The target was a post-transcriptional regulator from Kurthia zopfii.

Target sequence: MVNFESLFREVHSVLQMKTKDFENQGVRNITEETVWQYLLEKKWKDHDEEDLRMYKIVSDIFSLSKDQIVVYQQQGKVIDDAPIIELNADEIAALLEE

Starting minibinder: SDDDIDELEELIEALVKLVLKIFLYFQRIFERIIRRAARRGGASPEIIRMVQEIVQMFQDLAIAILEELEKLDKPLRRRRRRR

Here is the predicted structure of the unmutated complex.
């Protein structure tokens, strides 16, 4: 019934909003796929797909901090080509003006 | 009864989906507020930080609600697994 591909489609909007939330916090170039891979490897590694419930998945997405993703990126666990970049407050303001 | 347990689990799942919909709605509003403020002359870092704090408060609330729903669901799942 439930598999990770189907779960990804169900929570796509939450992942998208989480990556924008990270961008608003000054971390650019975090992708939905990087967030998803982090969760699969660090939070759900030992979980059977059938045992993952929506409340756990959504709670884990909301609980994810930018620091966890930055550390994950620094460990060479990036699945895209773009590095994660932290911005200061002035750079964040400039990015949001786009 | 087992039928009552099934109804409660359906309610819990519906509440999780409702929490998700409400939170995504508010997140879109906050994103729009930030972008509009930035267009009007560059939102000050203080305003951006304030909005980010509000977004974090809503995320923390959602996490708390989902954790309470998990506490309600775990006993129900155990009863279903027993046969």
């Amino acid at each position: 019934m439930v598999n990770f591909e189907s779960l990804f489609r169900e929570v796509h909007s939450v992942l998208q909003m989480k990556t924008k939330d990270f961008e608003n916090q000054g971390v650019r170039n975090i992708t939905e796929e990087t967030v998803w891979q982090y969760l699969l490897e660090k939070k759900w590694k030992d979980h059977d797909e059938e045992d993952l419930r929506m409340y756990k998945i959504v709670s884990d997405i909301f609980s994810l901090s930018k620091d966890q993703i930055v550390v994950y990126q620094q460990q060479g666990k990036v699945i895209d080509d773009a590095p994660i970049i932290e911005l200061n407050a002035d750079e964040i303001a400039a990015l949001l003006e786009e | 009864s087992d039928d009552d347990i099934d109804e409660l689990e359906e309610l819990i799942e519906a509440l999780v989906k409702l929490v998700l919909k409400i939170f995504l709605y508010f997140q879109r509003i906050f994103e729009r507020i930030i972008r509009r403020a930035a267009r009007r002359g560059g939102a000050s870092p203080e305003i951006i930080r304030m909005v980010q704090e509000i977004v974090q408060m809503f995320q923390d609330l959602a996490i708390a609600i989902l954790e309470e729903l998990e506490k309600l669901d775990k006993p129900l799942r155990r009863r279903r697994r027993r046969r």

All structures and binding effects here were computed, and only experiments could confirm them.

The first trial made three binder edits: leucine 20 to arginine, aspartate 73 to glutamate and arginine 77 to leucine. Leu20 had rested on the target's Val14 and Val58, while Asp73 and Arg77 both met its Arg53 and Tyr55. Following these edits, predicted binding was sharply reduced. The binder could no longer be placed reliably, perhaps because a charged arginine suited the greasy valine patch poorly.

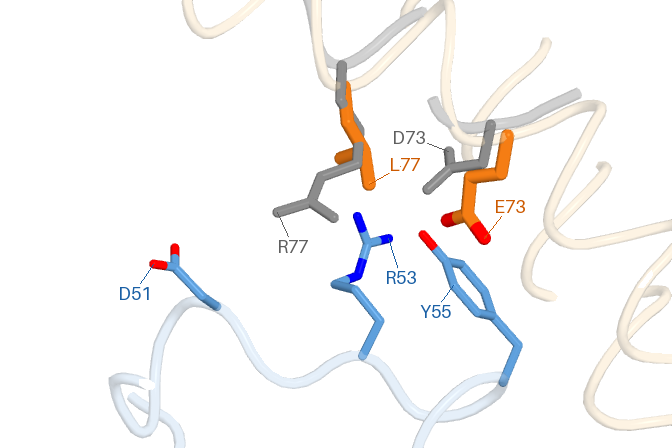
Arginine 77 to leucine and aspartate 73 to glutamate, overlaid on the parent's pose, with old side chains gray, new ones orange and target Asp51, Arg53 and Tyr55 blue. In every panel, a dashed line is a polar contact in that particular model; the text goes by what most predictions agree on, which may be fewer bonds.

The starting design remained the parent, the best design so far. The next trial paired glutamine 59 to leucine with aspartate 73 to glutamate, both in its second helix. Gln59 had hydrogen-bonded to the target's Lys18 and Asp21, and Asp73 had formed a salt bridge with its Arg53. Here's my read on the prediction: probably a large loss in affinity. No dependable pose emerged. Leucine could not supply those hydrogen bonds, though Glu73, common to both trials, was also a suspect.

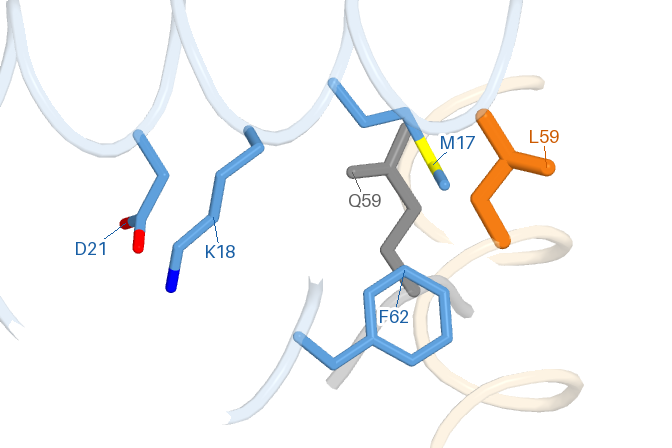
Glutamine 59 to leucine, beside target Met17, Lys18, Asp21 and Phe62.

Then came glutamate 31 to aspartate and glutamine 52 to alanine. Glu31 had paired with the target's Lys20, and Gln52 had hydrogen-bonded to the backbone of its Asn24. The way I see it, this was a loss for predicted binding. Asp31 only grazed the target, Ala52 made no lasting contact, and the binder's Asp73 lost its salt bridge. Both new side chains were probably too short to reach their partners.

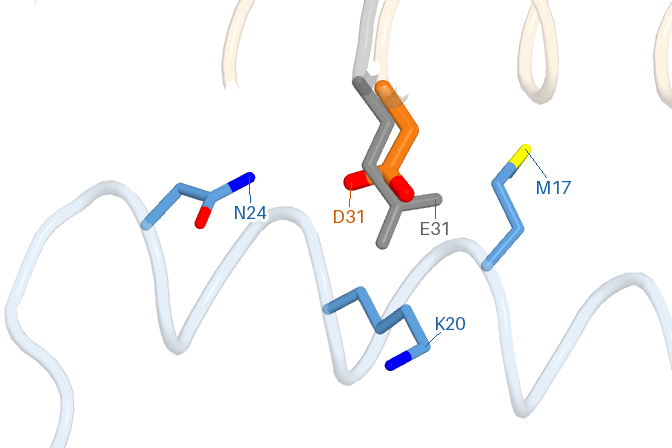
Glutamate 31 to aspartate, near target Met17, Lys20 and Asn24.

Lysine 17 to tyrosine changed a residue in the binder's first helix that had no regular contact with the target. Judged against the parent, it diminished modelled binding. The tyrosine found no stable partner either, so the contacts did not explain the drop.

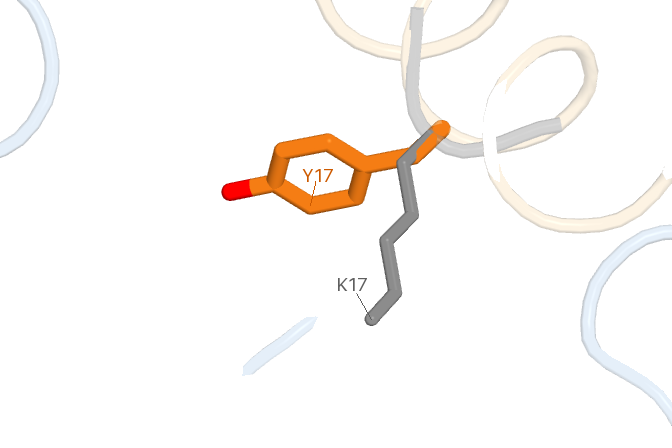
Lysine 17 to tyrosine, with the parent overlaid on the new pose and no target residue close enough to draw.

Leucine 20 to proline and leucine 24 to phenylalanine replaced two first-helix residues that together had covered the target's Ser13, Val14, Met17 and Val58. Predicted binding with these edits worsened, and the binder's position became uncertain. Proline, which lacks a backbone hydrogen-bond donor, may have distorted the helix, but the bulkier phenylalanine could also have contributed.

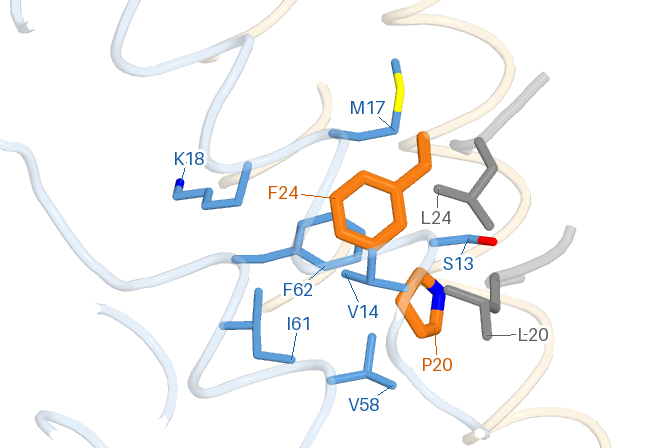
Leucine 24 to phenylalanine and leucine 20 to proline, overlaid on the parent's pose near target Ser13, Val14, Met17 and Val58.

The next trial combined glycine 41 to isoleucine with aspartate 73 to proline. Gly41 sat in a loop without a target partner, whereas Asp73 held the target's Arg53 and Tyr55. Following these edits, computed binding fell steeply, leaving no trustworthy pose. Proline removed a charge and likely strained the second helix, while the loop may have missed glycine's flexibility.

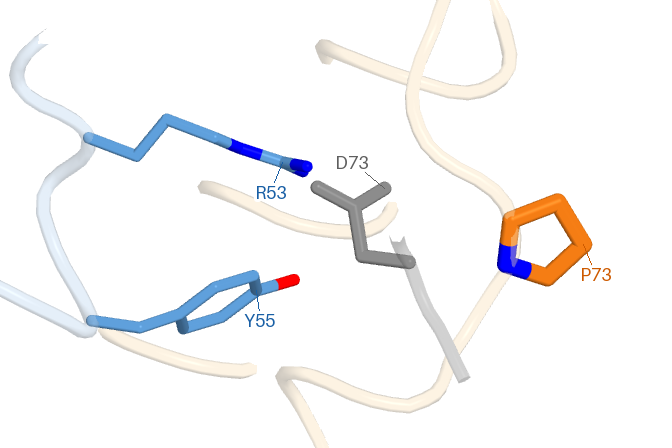
Aspartate 73 to proline, beside target Arg53 and Tyr55.

Leucine 20 to tryptophan arrived with alanine 43 to valine and proline 45 to asparagine. On the target, Leu20 had touched Val14 and Val58, Ala43 had brushed Ala93, and Pro45 had leaned on Ala89. My read on this trio: probably a loss in predicted affinity. With no clear pose to inspect, one guess was that tryptophan was too large for the valine patch.

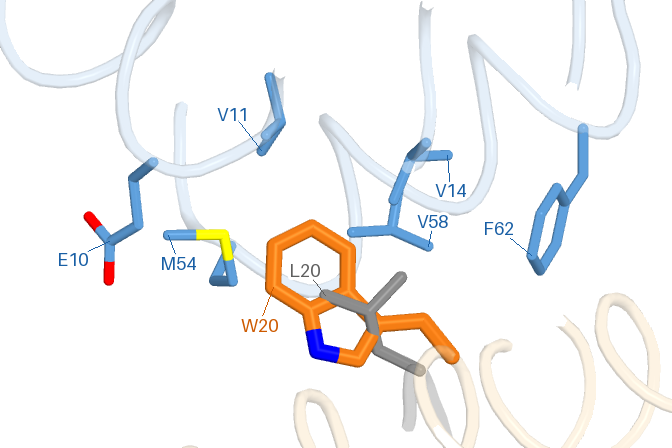
Leucine 20 to tryptophan, among target Val14, Met54, Val58 and Phe62.

Another trial made glutamine 27 to methionine, alanine 38 to leucine and isoleucine 48 to tryptophan. Gln27 had lain against the target's Met17, Ala38 had skimmed its Ala93, Leu96 and Glu97, and Ile48 had just reached its Asn24 and Ile92. As I see it, this was a heavy loss for modelled binding. No convincing complex formed, possibly because Leu38 and Trp48 added bulk where there was little room.

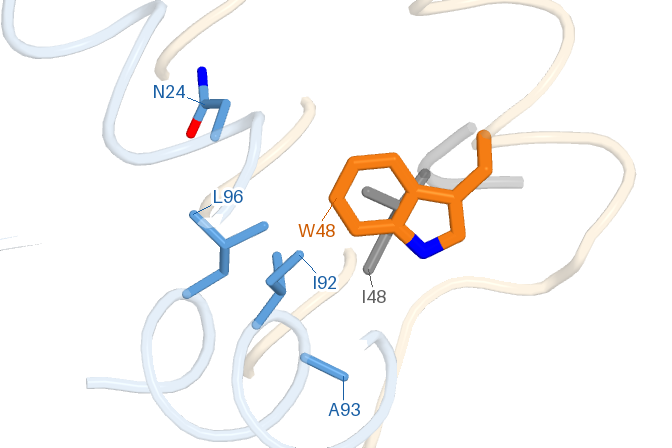
Isoleucine 48 to tryptophan, overlaid on the parent's pose near target Asn24, Ile92, Ala93 and Leu96.

Next, valine 16 to threonine was paired with lysine 17 to tyrosine. Val16 had sat against the target's Met54 and Tyr55, while Lys17 had no partner. Judged against the parent, the pair improved predicted binding and was carried forward. Thr16 kept valine's contacts, and Tyr17 now hydrogen-bonded to the target's Glu10 and lay on its Met54. Since the tyrosine alone had done worse, threonine may have helped it settle, although threonine was never tested by itself.

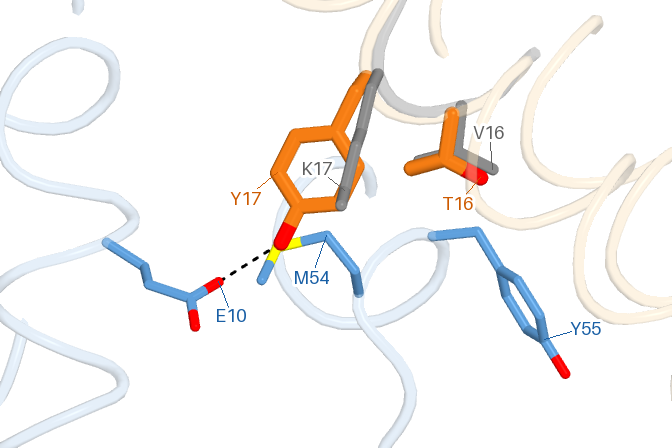
Valine 16 to threonine and lysine 17 to tyrosine, with target Glu10, Met54 and Tyr55.

The new parent received leucine 24 to alanine, alanine 38 to glycine and alanine 62 to methionine. Leu24 had covered the target's Ser13, Val14 and Met17, Ala38 its Leu96 and Glu97, and Ala62 its Phe62. Expected binding with these edits worsened greatly, and the pose was unresolved. Lost packing at 24, a looser helix at 38 and crowding at 62 were all plausible causes.

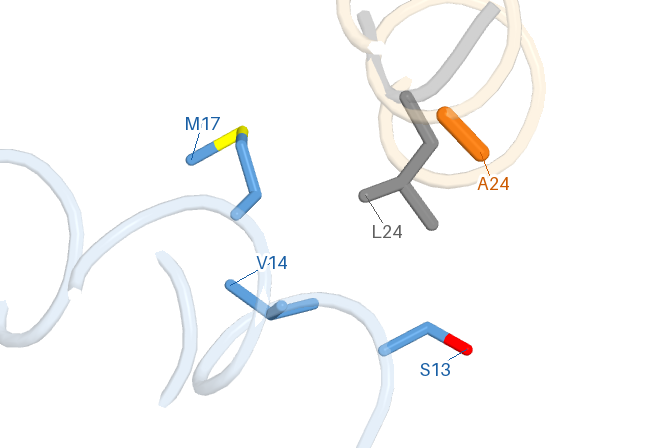
Leucine 24 to alanine, overlaid on the parent's pose beside target Ser13, Val14 and Met17.

In the second helix, valine 55 to alanine came with glutamate 70 to leucine. Val55 had lightly touched the target's Asp21, and Glu70 had rested on its Tyr55. Following these edits, predicted binding was greatly reduced. There was no reliable pose to show why, and neither edit could be singled out.

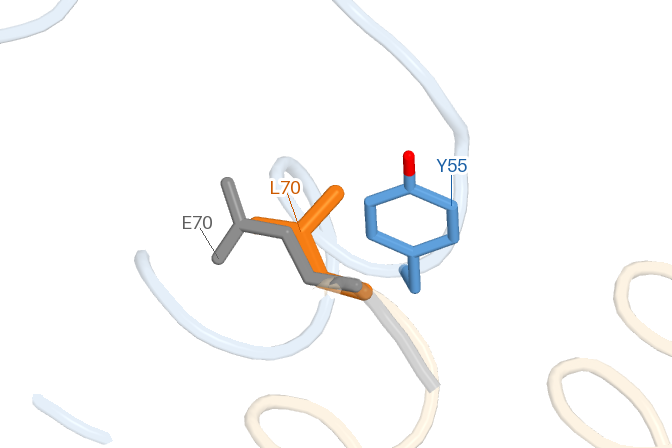
Glutamate 70 to leucine, overlaid on the parent's pose next to target Tyr55.

Glutamine 27 to lysine and arginine 77 to glutamate both altered charge. Gln27 had touched the target's Met17, and Arg77 had hydrogen-bonded to the backbone of its Glu50 while lying against its Arg53. Here's my read: probably a loss in computed affinity. Lys27 gained a salt bridge to target Asp21, but Glu77 lost the hydrogen bond and sat near the negative target Asp51. That repulsion, along with reduced packing by the binder's Leu24 and Ile34, may have outweighed the new bridge.

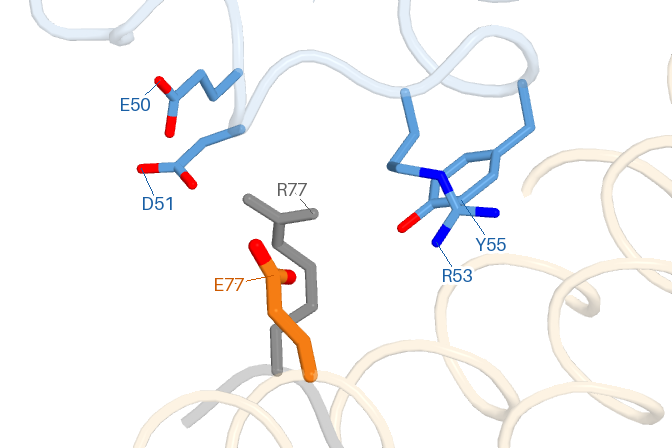
Arginine 77 to glutamate, near target Glu50, Asp51, Arg53 and Tyr55.

Leucine 8 to methionine changed a residue early in the first helix with no lasting target contact. The way I see it, this was a gain for predicted binding, and the variant became the parent. Met8 also stayed off the target, but the binder's Arg35 now met target Leu96, and its Arg77 formed a salt bridge with target Asp51. Any benefit was presumably indirect.

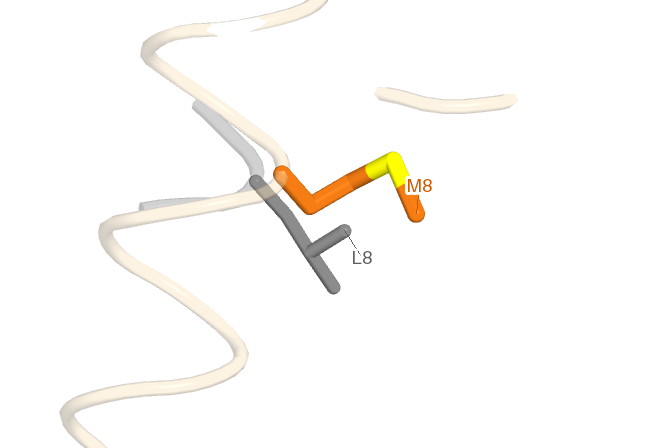
Leucine 8 to methionine, with no target residue close enough to draw.

Glutamate 31 to glutamine and glutamine 52 to asparagine followed. In this parent, Glu31 had touched the target's Lys20 and hydrogen-bonded to its Asn24, while Gln52 had bonded to the Asn24 backbone and touched target Gln25. Against the parent, the pair conferred improved modelled binding, and both edits were kept. Gln31 and Asn52 each preserved a hydrogen bond to Asn24. The earlier aspartate and alanine had made neither, suggesting that these bonds mattered more than a negative charge at 31.

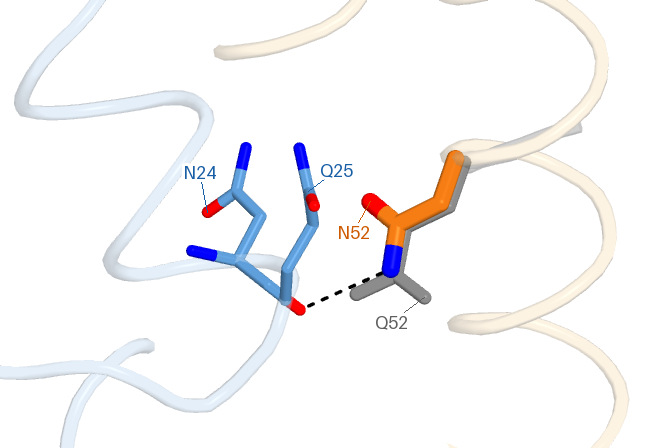
Glutamine 52 to asparagine, beside target Asn24 and Gln25.

The next trial made isoleucine 5 to leucine, leucine 20 to isoleucine and glutamine 27 to phenylalanine. Ile5 had no target partner, Leu20 had covered the target's Val14 and Val58, and Gln27 had touched its Met17 and hydrogen-bonded to its Asp21. Predicted binding with these edits improved, and all three joined the parent. Leu5 stayed clear, Ile20 kept both valines, and Phe27 spread across target Met17, Lys20 and Asp21. The binder's Phe23 also reached Met17. Broader packing plausibly repaid the lost hydrogen bond, though no edit was tested separately.

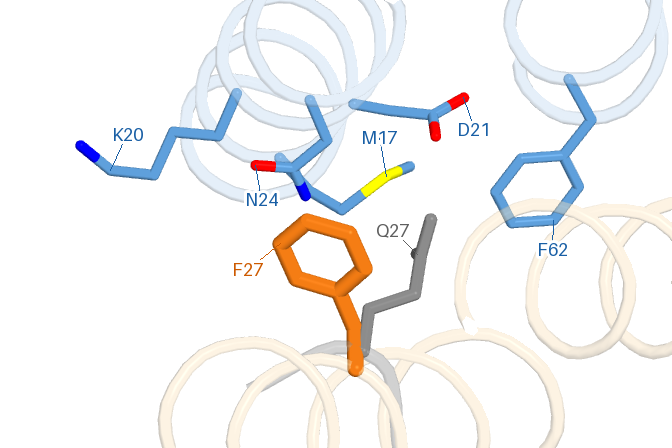
Glutamine 27 to phenylalanine, among target Met17, Lys20, Asp21, Asn24 and Phe62.

Glutamate 10 to arginine, leucine 24 to glutamine and valine 55 to serine were tried together. Glu10 had no regular contact, Leu24 had rested on the target's Ser13 and Met17, and Val55 had grazed its Asp21. Following these edits, computed binding was reduced. Gln24 and Ser55 made hydrogen bonds to target Ser13 and Asp21, respectively, while Arg10 stayed unengaged and the binder's Glu13 lost its salt bridge to target Arg53. The new bonds may not have covered that loss and the cost of pulling polar groups from water.

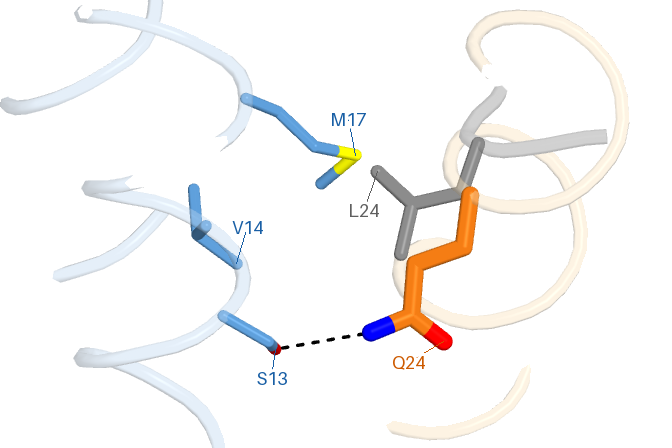
Leucine 24 to glutamine, beside target Ser13, Val14 and Met17.

Glutamate 13 to leucine was then combined with arginine 79 to leucine. Glu13 had paired with the target's Arg53, whereas Arg79 had no consistent partner. My read on this prediction: probably a large loss in affinity. The binder had no well-defined pose. Removing the salt bridge seemed the likelier cause, though the edit at 79 could not be ruled out.

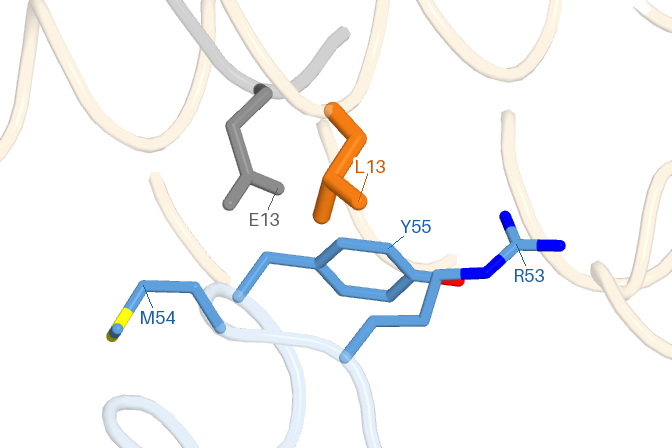
Glutamate 13 to leucine, near target Arg53, Met54 and Tyr55.

The best design overall carried Leu5, Met8, Thr16, Tyr17, Ile20, Phe27, Gln31 and Asn52. It had a confidently modelled interface and was predicted to bind far better than the start.

Final sequence: SDDDLDEMEELIEALTYLVIKIFLYFFRIFQRIIRRAARRGGASPEIIRMVNEIVQMFQDLAIAILEELEKLDKPLRRRRRRR

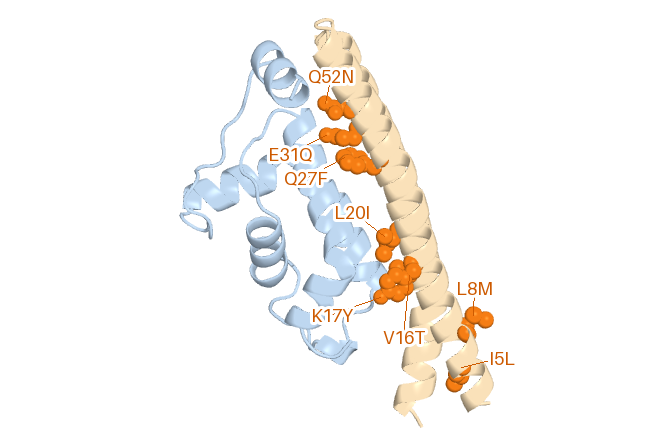
The whole final complex, with the target pale blue, the binder pale orange and side chains that differ from the start as orange spheres.

For this target, the predictions favored a hydrophobic center of well-fitted side chains. That meant a medium aliphatic residue at binder position 20 for target Val14 and Val58, and leucine at 24 with phenylalanines at 23 and 27 around target Met17. The binder's Ala62, Ile63 and Leu66 covered target Phe62, and its Ile34, Ala38 and Ile48 gathered around target Leu96.

Around that center, they favored polar groups able to reach specific partners: the binder's Tyr17, alongside Thr16, for target Glu10; its Gln31 and Asn52 for target Asn24; and its Gln59 for target Lys18 and Asp21. They also favored keeping the binder's Glu13 and Asp73 by target Arg53, its Glu70 on target Tyr55 and its Arg77 near target Asp51.

The warnings came mostly from combined edits, so they were less certain for any one position. The predictions disfavored prolines within the helices, charge or great bulk at 20, replacing Leu24, trimming side chains out of hydrogen-bonding range, and disturbing the acidic residues that faced the target's Arg53.